The target is a bacterial lipoprotein, or possibly a single domain of one. Its site combined two strand arginines, a largely polar loop with a pair of histidines and an aspartate, and the tail of the chain, which ends in a phenylalanine.

Target sequence: MEVSQREYRRSRLAALCLVLSSSFLWRCSINDPAFGEVDGVESRDQEQADQVVSTLAADVVSLEVTGGPNAYTFSVEIASPDKGCHQYVDWWEVLTEEGDLVYRRILTHSHVDEQPFVRSGGPVAIDSDTVVVVRAHMHPGGYGGTAMMGTVNTGFEEIPFDPDFALEVEDEPPQPTGCAF

Starting binder sequence: QNPGLSLVEQLYQALYQGDEEEAYRLYRQIMRADLGPPADEGQAQRNDERTERIFQRNLAEFQRQQ

A model of the two together, with the target as the first chain:
């Protein structure tokens, strides 16, 4: 605790300046529960508490879509507990609401130092109003993290892991063929 | 340099042969393909610097195990 003894000269004035800079009302009040952005944080906190139970899970944390119908490119941001080729995200994928696999992006390396990471893939053959689920898969551990659901037209929102949704898709091709280093 | 092998397979072949320059070239190619085109030259440089750092760390571990 190295005390800054420099507050001395005009410390009484410096203290008043600090109080003025503490227009704390502007940040605390703005960040009160009444603002929509705070509701997302509060929901994420509760959702994150549930997700922390699964330590081998990869979370889809955001995504962006470019291109046009039947040829979209999805750019998917993932947060995952990568530790090398023995523990990494080996794919992310796009499924219909019915659980049919539309597109899978095979990943070929671990992202230990690059967290979160973004990887793009396509073409994703859907139209702009097709409802899809985007999720990531860990080697080992499988599914377990937050996914994102929505349409290209209306955007995507986080959804919690659903242990009953399309687990059999895990065995469908394409499958990983190797992990580089 | 080994047509008929995937890039990952070629990388490991170069590593087992002790050809560090070829291994790095292949690793960099894999990482660049995975990342896609960089947004600008600054990002390209940051991506390559990270790739080299990770490669050297992982190469050192690979060699320790041989």
């Amino acid at each position: 605790m190295e005390v800054s003894q420099r507050e001395y000269r005009r410390s009484r004035l410096a203290a008043l300046c600090l109080v003025l800079s503490s227009s704390f009302l502007w940040r605390c009040s703005i960040n009160d529960p009444a603002f929509g952005e705070v509701d997302g944080v509060e929901s994420r906190d509760q959702e994150q508490a549930d997700q922390v139970v699964s330590t081998l899970a990869a979370d889809v944390v955001s995504l962006e879509v470019t291109g046009g119908p039947n040829a979209y490119t999805f750019s998917v941001e993932i947060a995952s507990p990568d530790k090398g080729c023995h523990q990494y995200v080996d794919w992310w994928e796009v499924l219909t609401e019915e659980g049919d696999l539309v597109y899978r992006r095979i990943l070929t390396h671990s992202h230990v130092d690059e967290q979160p990471f973004v990887r793009s893939g396509g073409p994703v053959a859907i139209d702009s109003d097709t409802v899809v689920v985007v999720r990531a898969h860990m080697h080992p551990g499988g599914y377990g993290g937050t996914a994102m659901m929505g349409t290209v037209n209306t955007g995507f929102e986080e959804i919690p892991f659903d242990p009953d949704f399309a687990l059999e898709v895990e065995d469908e091709p394409p499958q990983p063929t190797g992990c580089a280093f | 340099q080994n047509p008929g092998l995937s890039l990952v397979e070629q990388l490991y072949q170069a590593l087992y042969q002790g050809d560090e320059e070829e291994a790095y070239r292949l690793y960099r190619q894999i990482m660049r393909a995975d990342l896609g085109p960089p947004a600008d030259e600054g990002q390209a440089q940051r991506n390559d610097e990270r790739t080299e750092r990770i490669f050297q760390r992982n190469l050192a571990e690979f060699q320790r195990q041989q």

Nothing here was measured: the structures were computed, and the effect of each edit was inferred from how a structure prediction model rated the interface. The binder was a 66-residue, three-helix minibinder, so every residue numbered above 66 belongs to the target. Each variant was made from, and compared with, the best design up to that point, called the baseline. The first baseline was the starting binder, which the model could not place on the target with confidence.

The first variant, F62W in helix 3, was predicted to improve binding. The binder now had a defined position, with W62 resting against the target's F181. Tryptophan offers a broader aromatic face than phenylalanine, which plausibly helped it cover that hydrophobic ring. W62 was carried forward.

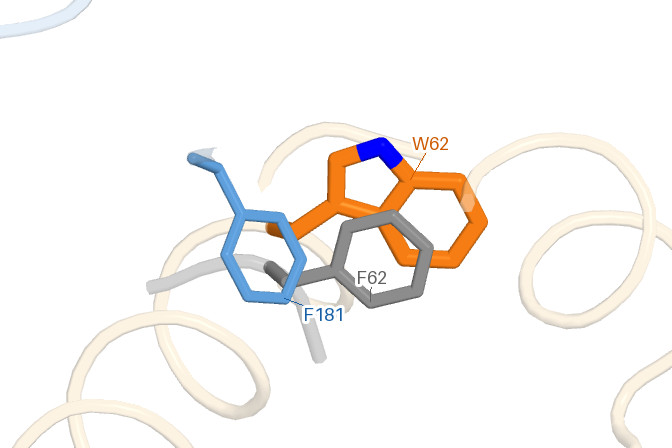
F62W beside target F181, with the old side chain in gray, the new one in orange and target residues in blue. In every panel, a dashed line is a polar contact in that particular model; the description keeps to bonds found in a majority of the models.

Next came L11F and Y12H in helix 1 with E52K in helix 3, a combination the model judged more likely to bind. L11 had touched target A180, and F11 reached F181 as well. H12 kept the tyrosine's hydrogen bond to the C179 backbone but gave up its contacts with F181. Position 52 had no lasting target contact in either form. Nearby, binder V8 moved from A180 to T108, I30 left A180, and N58 lost a hydrogen bond to the F181 backbone. The added aromatic packing may have helped, but no edit was isolated. All three entered the baseline.

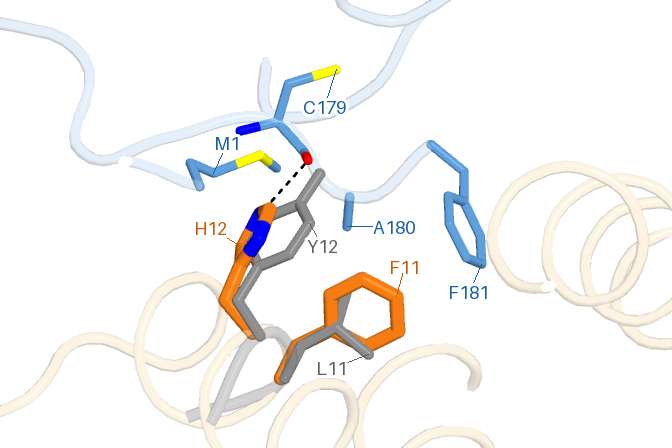
L11F and Y12H near target C179, A180 and F181, with the old binder laid onto the new pose.

F11L, H12Y and Y27F together were predicted to impair binding severely. The model could no longer position the binder reliably. Two edits restored earlier residues, while the third removed the hydroxyl from Y27, a helix 2 residue lying against A180 and F181. Since L11 and Y12 had supported a defined complex before, their return alone does not readily explain so large a loss.

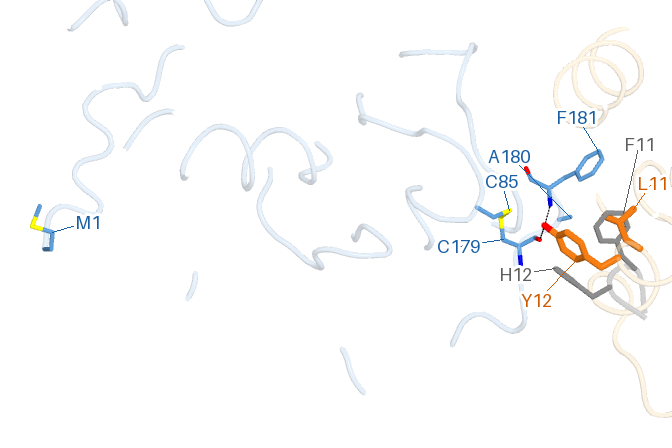
F11L and H12Y near target C179, A180 and F181.

With F55L, in helix 3, the binder became far less likely to bind, by the model. F55 had packed against F181, and without it no dependable arrangement emerged. Leucine is hydrophobic too, so this single edit suggests that the size or flat shape of the ring mattered.

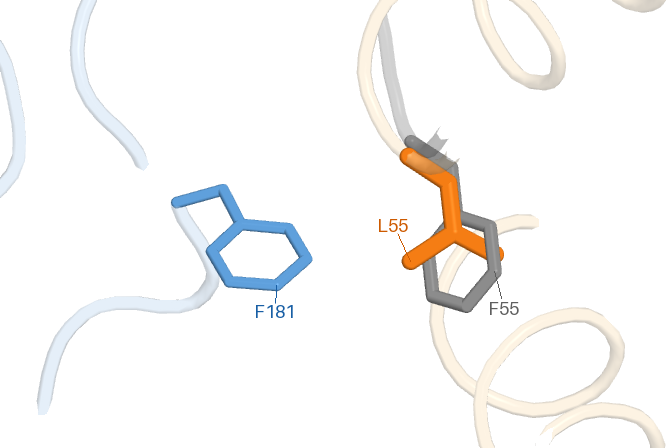
F55L beside target F181, with the variant laid onto the earlier design's pose.

Y24L in helix 2 and A39P in a loop left predicted binding essentially unchanged. Neither position held a steady contact with the target before or after, which probably explains why such different side chains were tolerated. The baseline was kept.

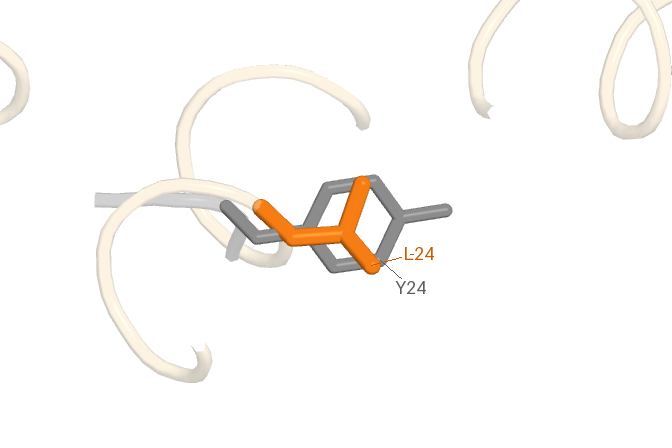
Y24L, with no target residue close enough to be drawn.

The pair Y27E and R50E was predicted to impair binding greatly. Glutamate 27 abandoned the hydrophobic contacts with A180 and F181 and hydrogen-bonded to target H109, while binder D34 lost its own bond to that histidine. In helix 3, R50 had formed a salt bridge with target E114, and E50 put a like charge there. Binder R53 picked up a bridge to E114, apparently without making up the loss. Either edit could have been costly.

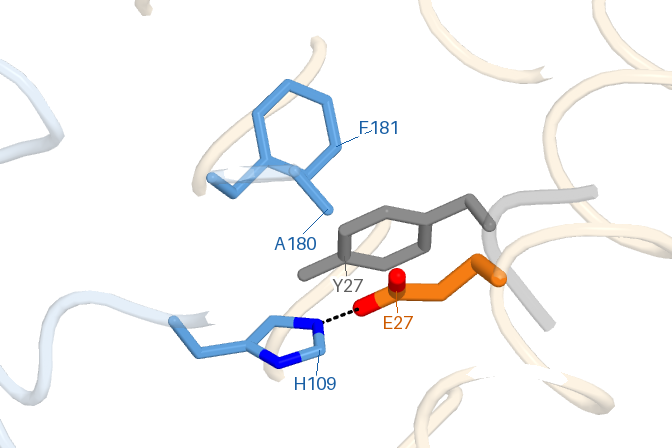
Y27E near target H109, A180 and F181.

A variant with F11D, Y27W and D34N was much less likely to bind, by the model. It had no well-defined placement. F11D brought a charge to the hydrophobic tail, and Y27W added bulk beside it. D34N neutralized a helix 2 aspartate that had formed salt bridges with target R105 and R119 and a hydrogen bond with H109. Each change was a plausible cause.

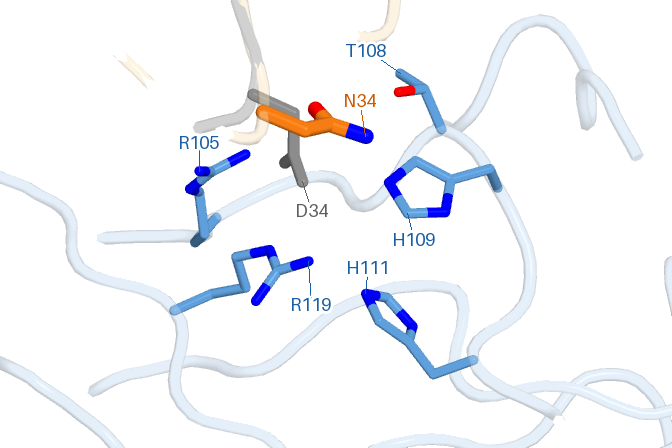
D34N near target R105, H109 and R119, with the variant laid onto the earlier design's pose.

For H12R, L15A and N58Q, the model predicted a large impairment of binding. H12 had bonded to the C179 backbone, and both L15 and N58 had lain against F181. Shortening one neighbor of that ring while lengthening another may have spoiled the fit, but the binder's position became too uncertain to trace the cause.

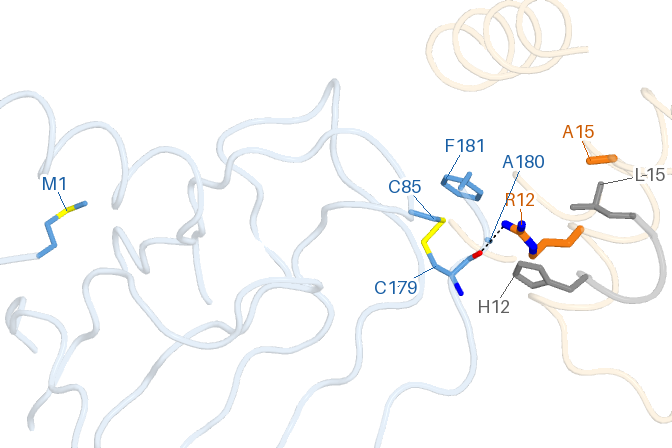
H12R and L15A near target C179, A180 and F181.

H12W, Y27F and R50H made little difference to predicted binding. W12 preserved the hydrogen bond to C179, as its ring NH allows, and also touched F181. F27 kept the tyrosine's contacts with A180 and F181, suggesting that the hydroxyl was dispensable in this setting. H50 merely rested against E114 where arginine had formed a salt bridge. Gains and losses may have cancelled, and none of the edits was retained.

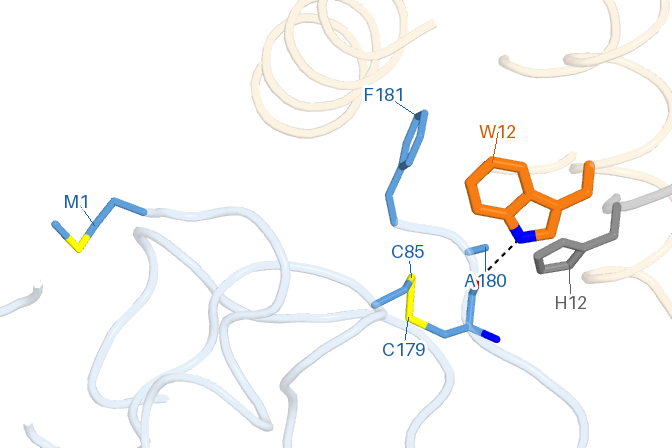
H12W near target C179, A180 and F181.

Combining Y27L, R50T and I54A was predicted to impair binding. L27 held on to F181 but not A180, and T50 lost the link to E114. The binder shifted, bringing A54 and M31 against F181 while F11 and L15 came away from it. The smaller side chains seem to have rearranged the pocket around that ring, trading established contacts for less useful ones.

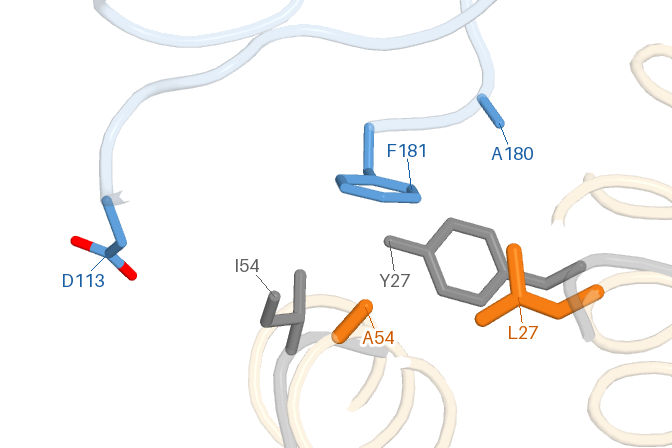
Y27L and I54A near target D113, A180 and F181.

On its own, D34Q left the binder far less likely to bind, by the model. The glutamine found plenty to do, packing against L107 and T108 and hydrogen-bonding to T108 and, through the binder backbone, to R105. However, the salt bridges to R105 and R119 were gone, as was this position's bond to H109. The likely lesson is that neutral contacts could not replace a negative charge between two arginines.

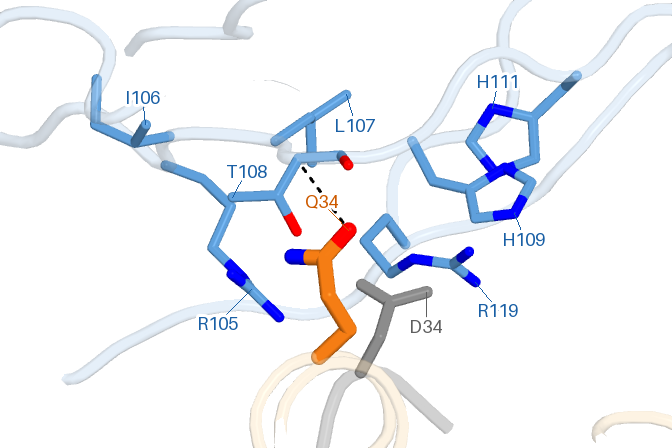
D34Q near target R105, L107, T108, H109 and R119.

The model expected F11Y, Y27M and F55Y together to impair binding. Y11 touched only A180, M27 only F181, and Y55 had no steady target contact. Binder L15 also left F181, although M31 moved onto it, and R50 ended up near the like-charged R119. The added hydroxyls and the loss of the ring at 27 may each have loosened the hydrophobic enclosure.

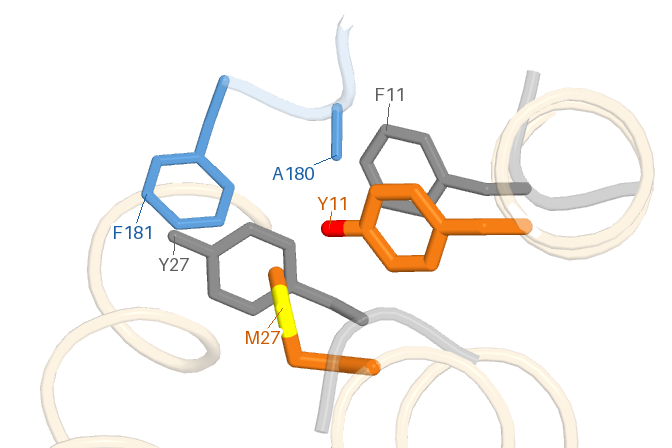
F11Y and Y27M near target A180 and F181.

When F11W, L15V and I54K were introduced, the predicted chance of binding fell steeply. The model could not settle on a complex. Two neighbors of F181 had changed shape, one growing and the other becoming shorter and branched near the backbone, which could have disrupted their packing. I54 had no regular target contact to lose, and the lysine's part could not be separated here.

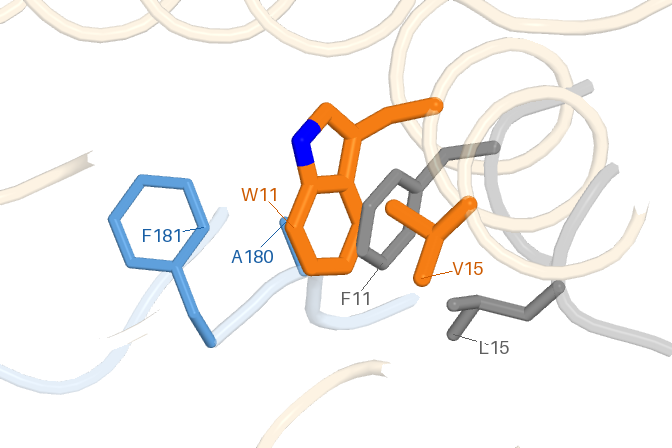
F11W and L15V near target A180 and F181.

D34S with R57N was predicted to impair binding heavily. Serine still hydrogen-bonded to H109 and R119, but could form no salt bridges. In helix 3, N57 lost the bridge that arginine had made with target D113. The result agreed with a need for charge at 34, though the loss at 57 may have contributed.

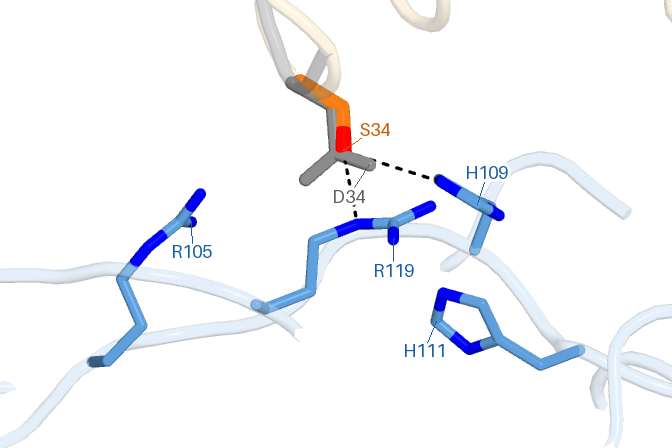
D34S near target R105, H109 and R119.

Tested alone, I54K left the binder about as likely to bind as the baseline, by the model. The lysine reached the polar loop, hydrogen-bonding to H109 and the S110 backbone where isoleucine had made no steady contact. Such bonds may only repay the cost of displacing water and restraining a flexible side chain. The edit was not adopted, but its neutrality pointed to F11W or L15V in the earlier collapse.

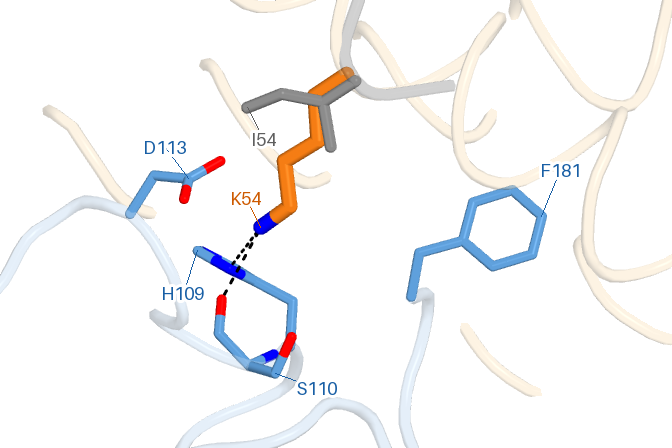
I54K near target H109, S110, D113 and F181.

R57K had no appreciable effect on predicted binding. Lysine maintained the salt bridge with D113, suggesting that either positive side chain could serve. R57 stayed in the baseline.

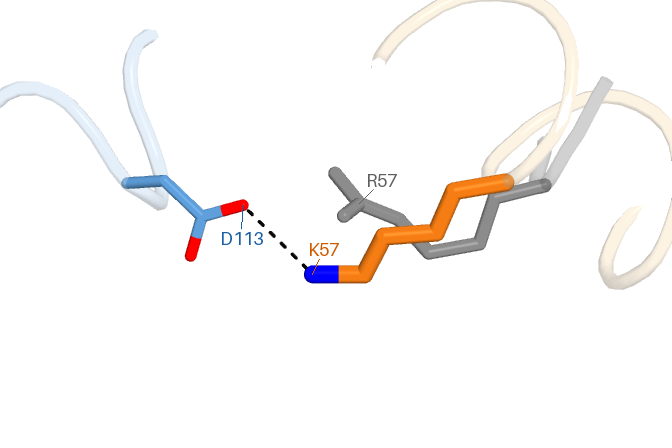
R57K beside target D113.

L35S, in helix 2, together with I54K was predicted to improve binding. K54 again bonded to H109 and the S110 backbone, and binder I30 regained contact with A180. Because I54K alone had been neutral, the gain appeared to depend on L35S, at least alongside the lysine. Yet serine, like leucine, only grazed R119, so its contacts do not explain the benefit. Both edits were kept.

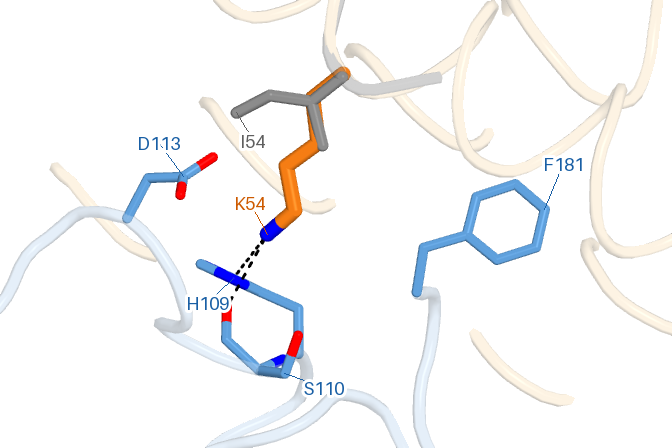
I54K near target H109, S110, D113 and F181.

That variant was the best overall and, by the model, far more likely to bind than the starting binder, with a confidently predicted interface. It carried L11F, Y12H, L35S, E52K, I54K and F62W.

Final binder sequence: QNPGLSLVEQFHQALYQGDEEEAYRLYRQIMRADSGPPADEGQAQRNDERTKRKFQRNLAEWQRQQ

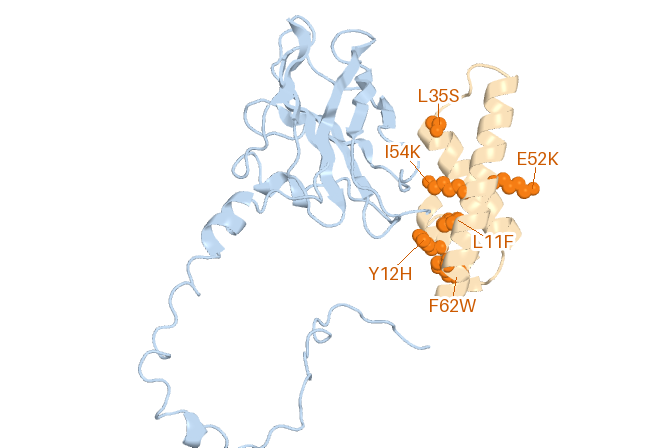
The final complex, with the target in pale blue, the binder in pale orange and side chains that differ from the start as orange spheres.

For this target, the predictions favor a close-fitting, largely hydrophobic pocket around the tail. Binder F11, L15, Y27, F55, N58 and W62 surrounded target F181, with F11, Y27 and I30 also covering A180. Single edits supported tryptophan over phenylalanine at 62 and phenylalanine over leucine at 55. Combined edits pointed, less firmly, to phenylalanine at 11, leucine at 15 and tyrosine or phenylalanine at 27. Position 12 appeared to suit a ring that can hydrogen-bond to the C179 backbone. The untested S6, V8 and E9 met the stretch from T177 to C179.

On the polar side, the predictions favor aspartate at 34, pairing with target R105 and R119 and bonding to H109; every variant that removed its charge fared far worse. Arginine or lysine at 57 suited D113, and lysine at 54 could reach H109 and S110, though a predicted gain came only with serine at 35. The changes to avoid, by the model, are neutralizing position 34, shrinking the side chains around F181 and probably placing acids against the hydrophobic tail or near E114. New hydrogen bonds elsewhere did not appear to compensate for losing the aromatic packing or the central salt bridges.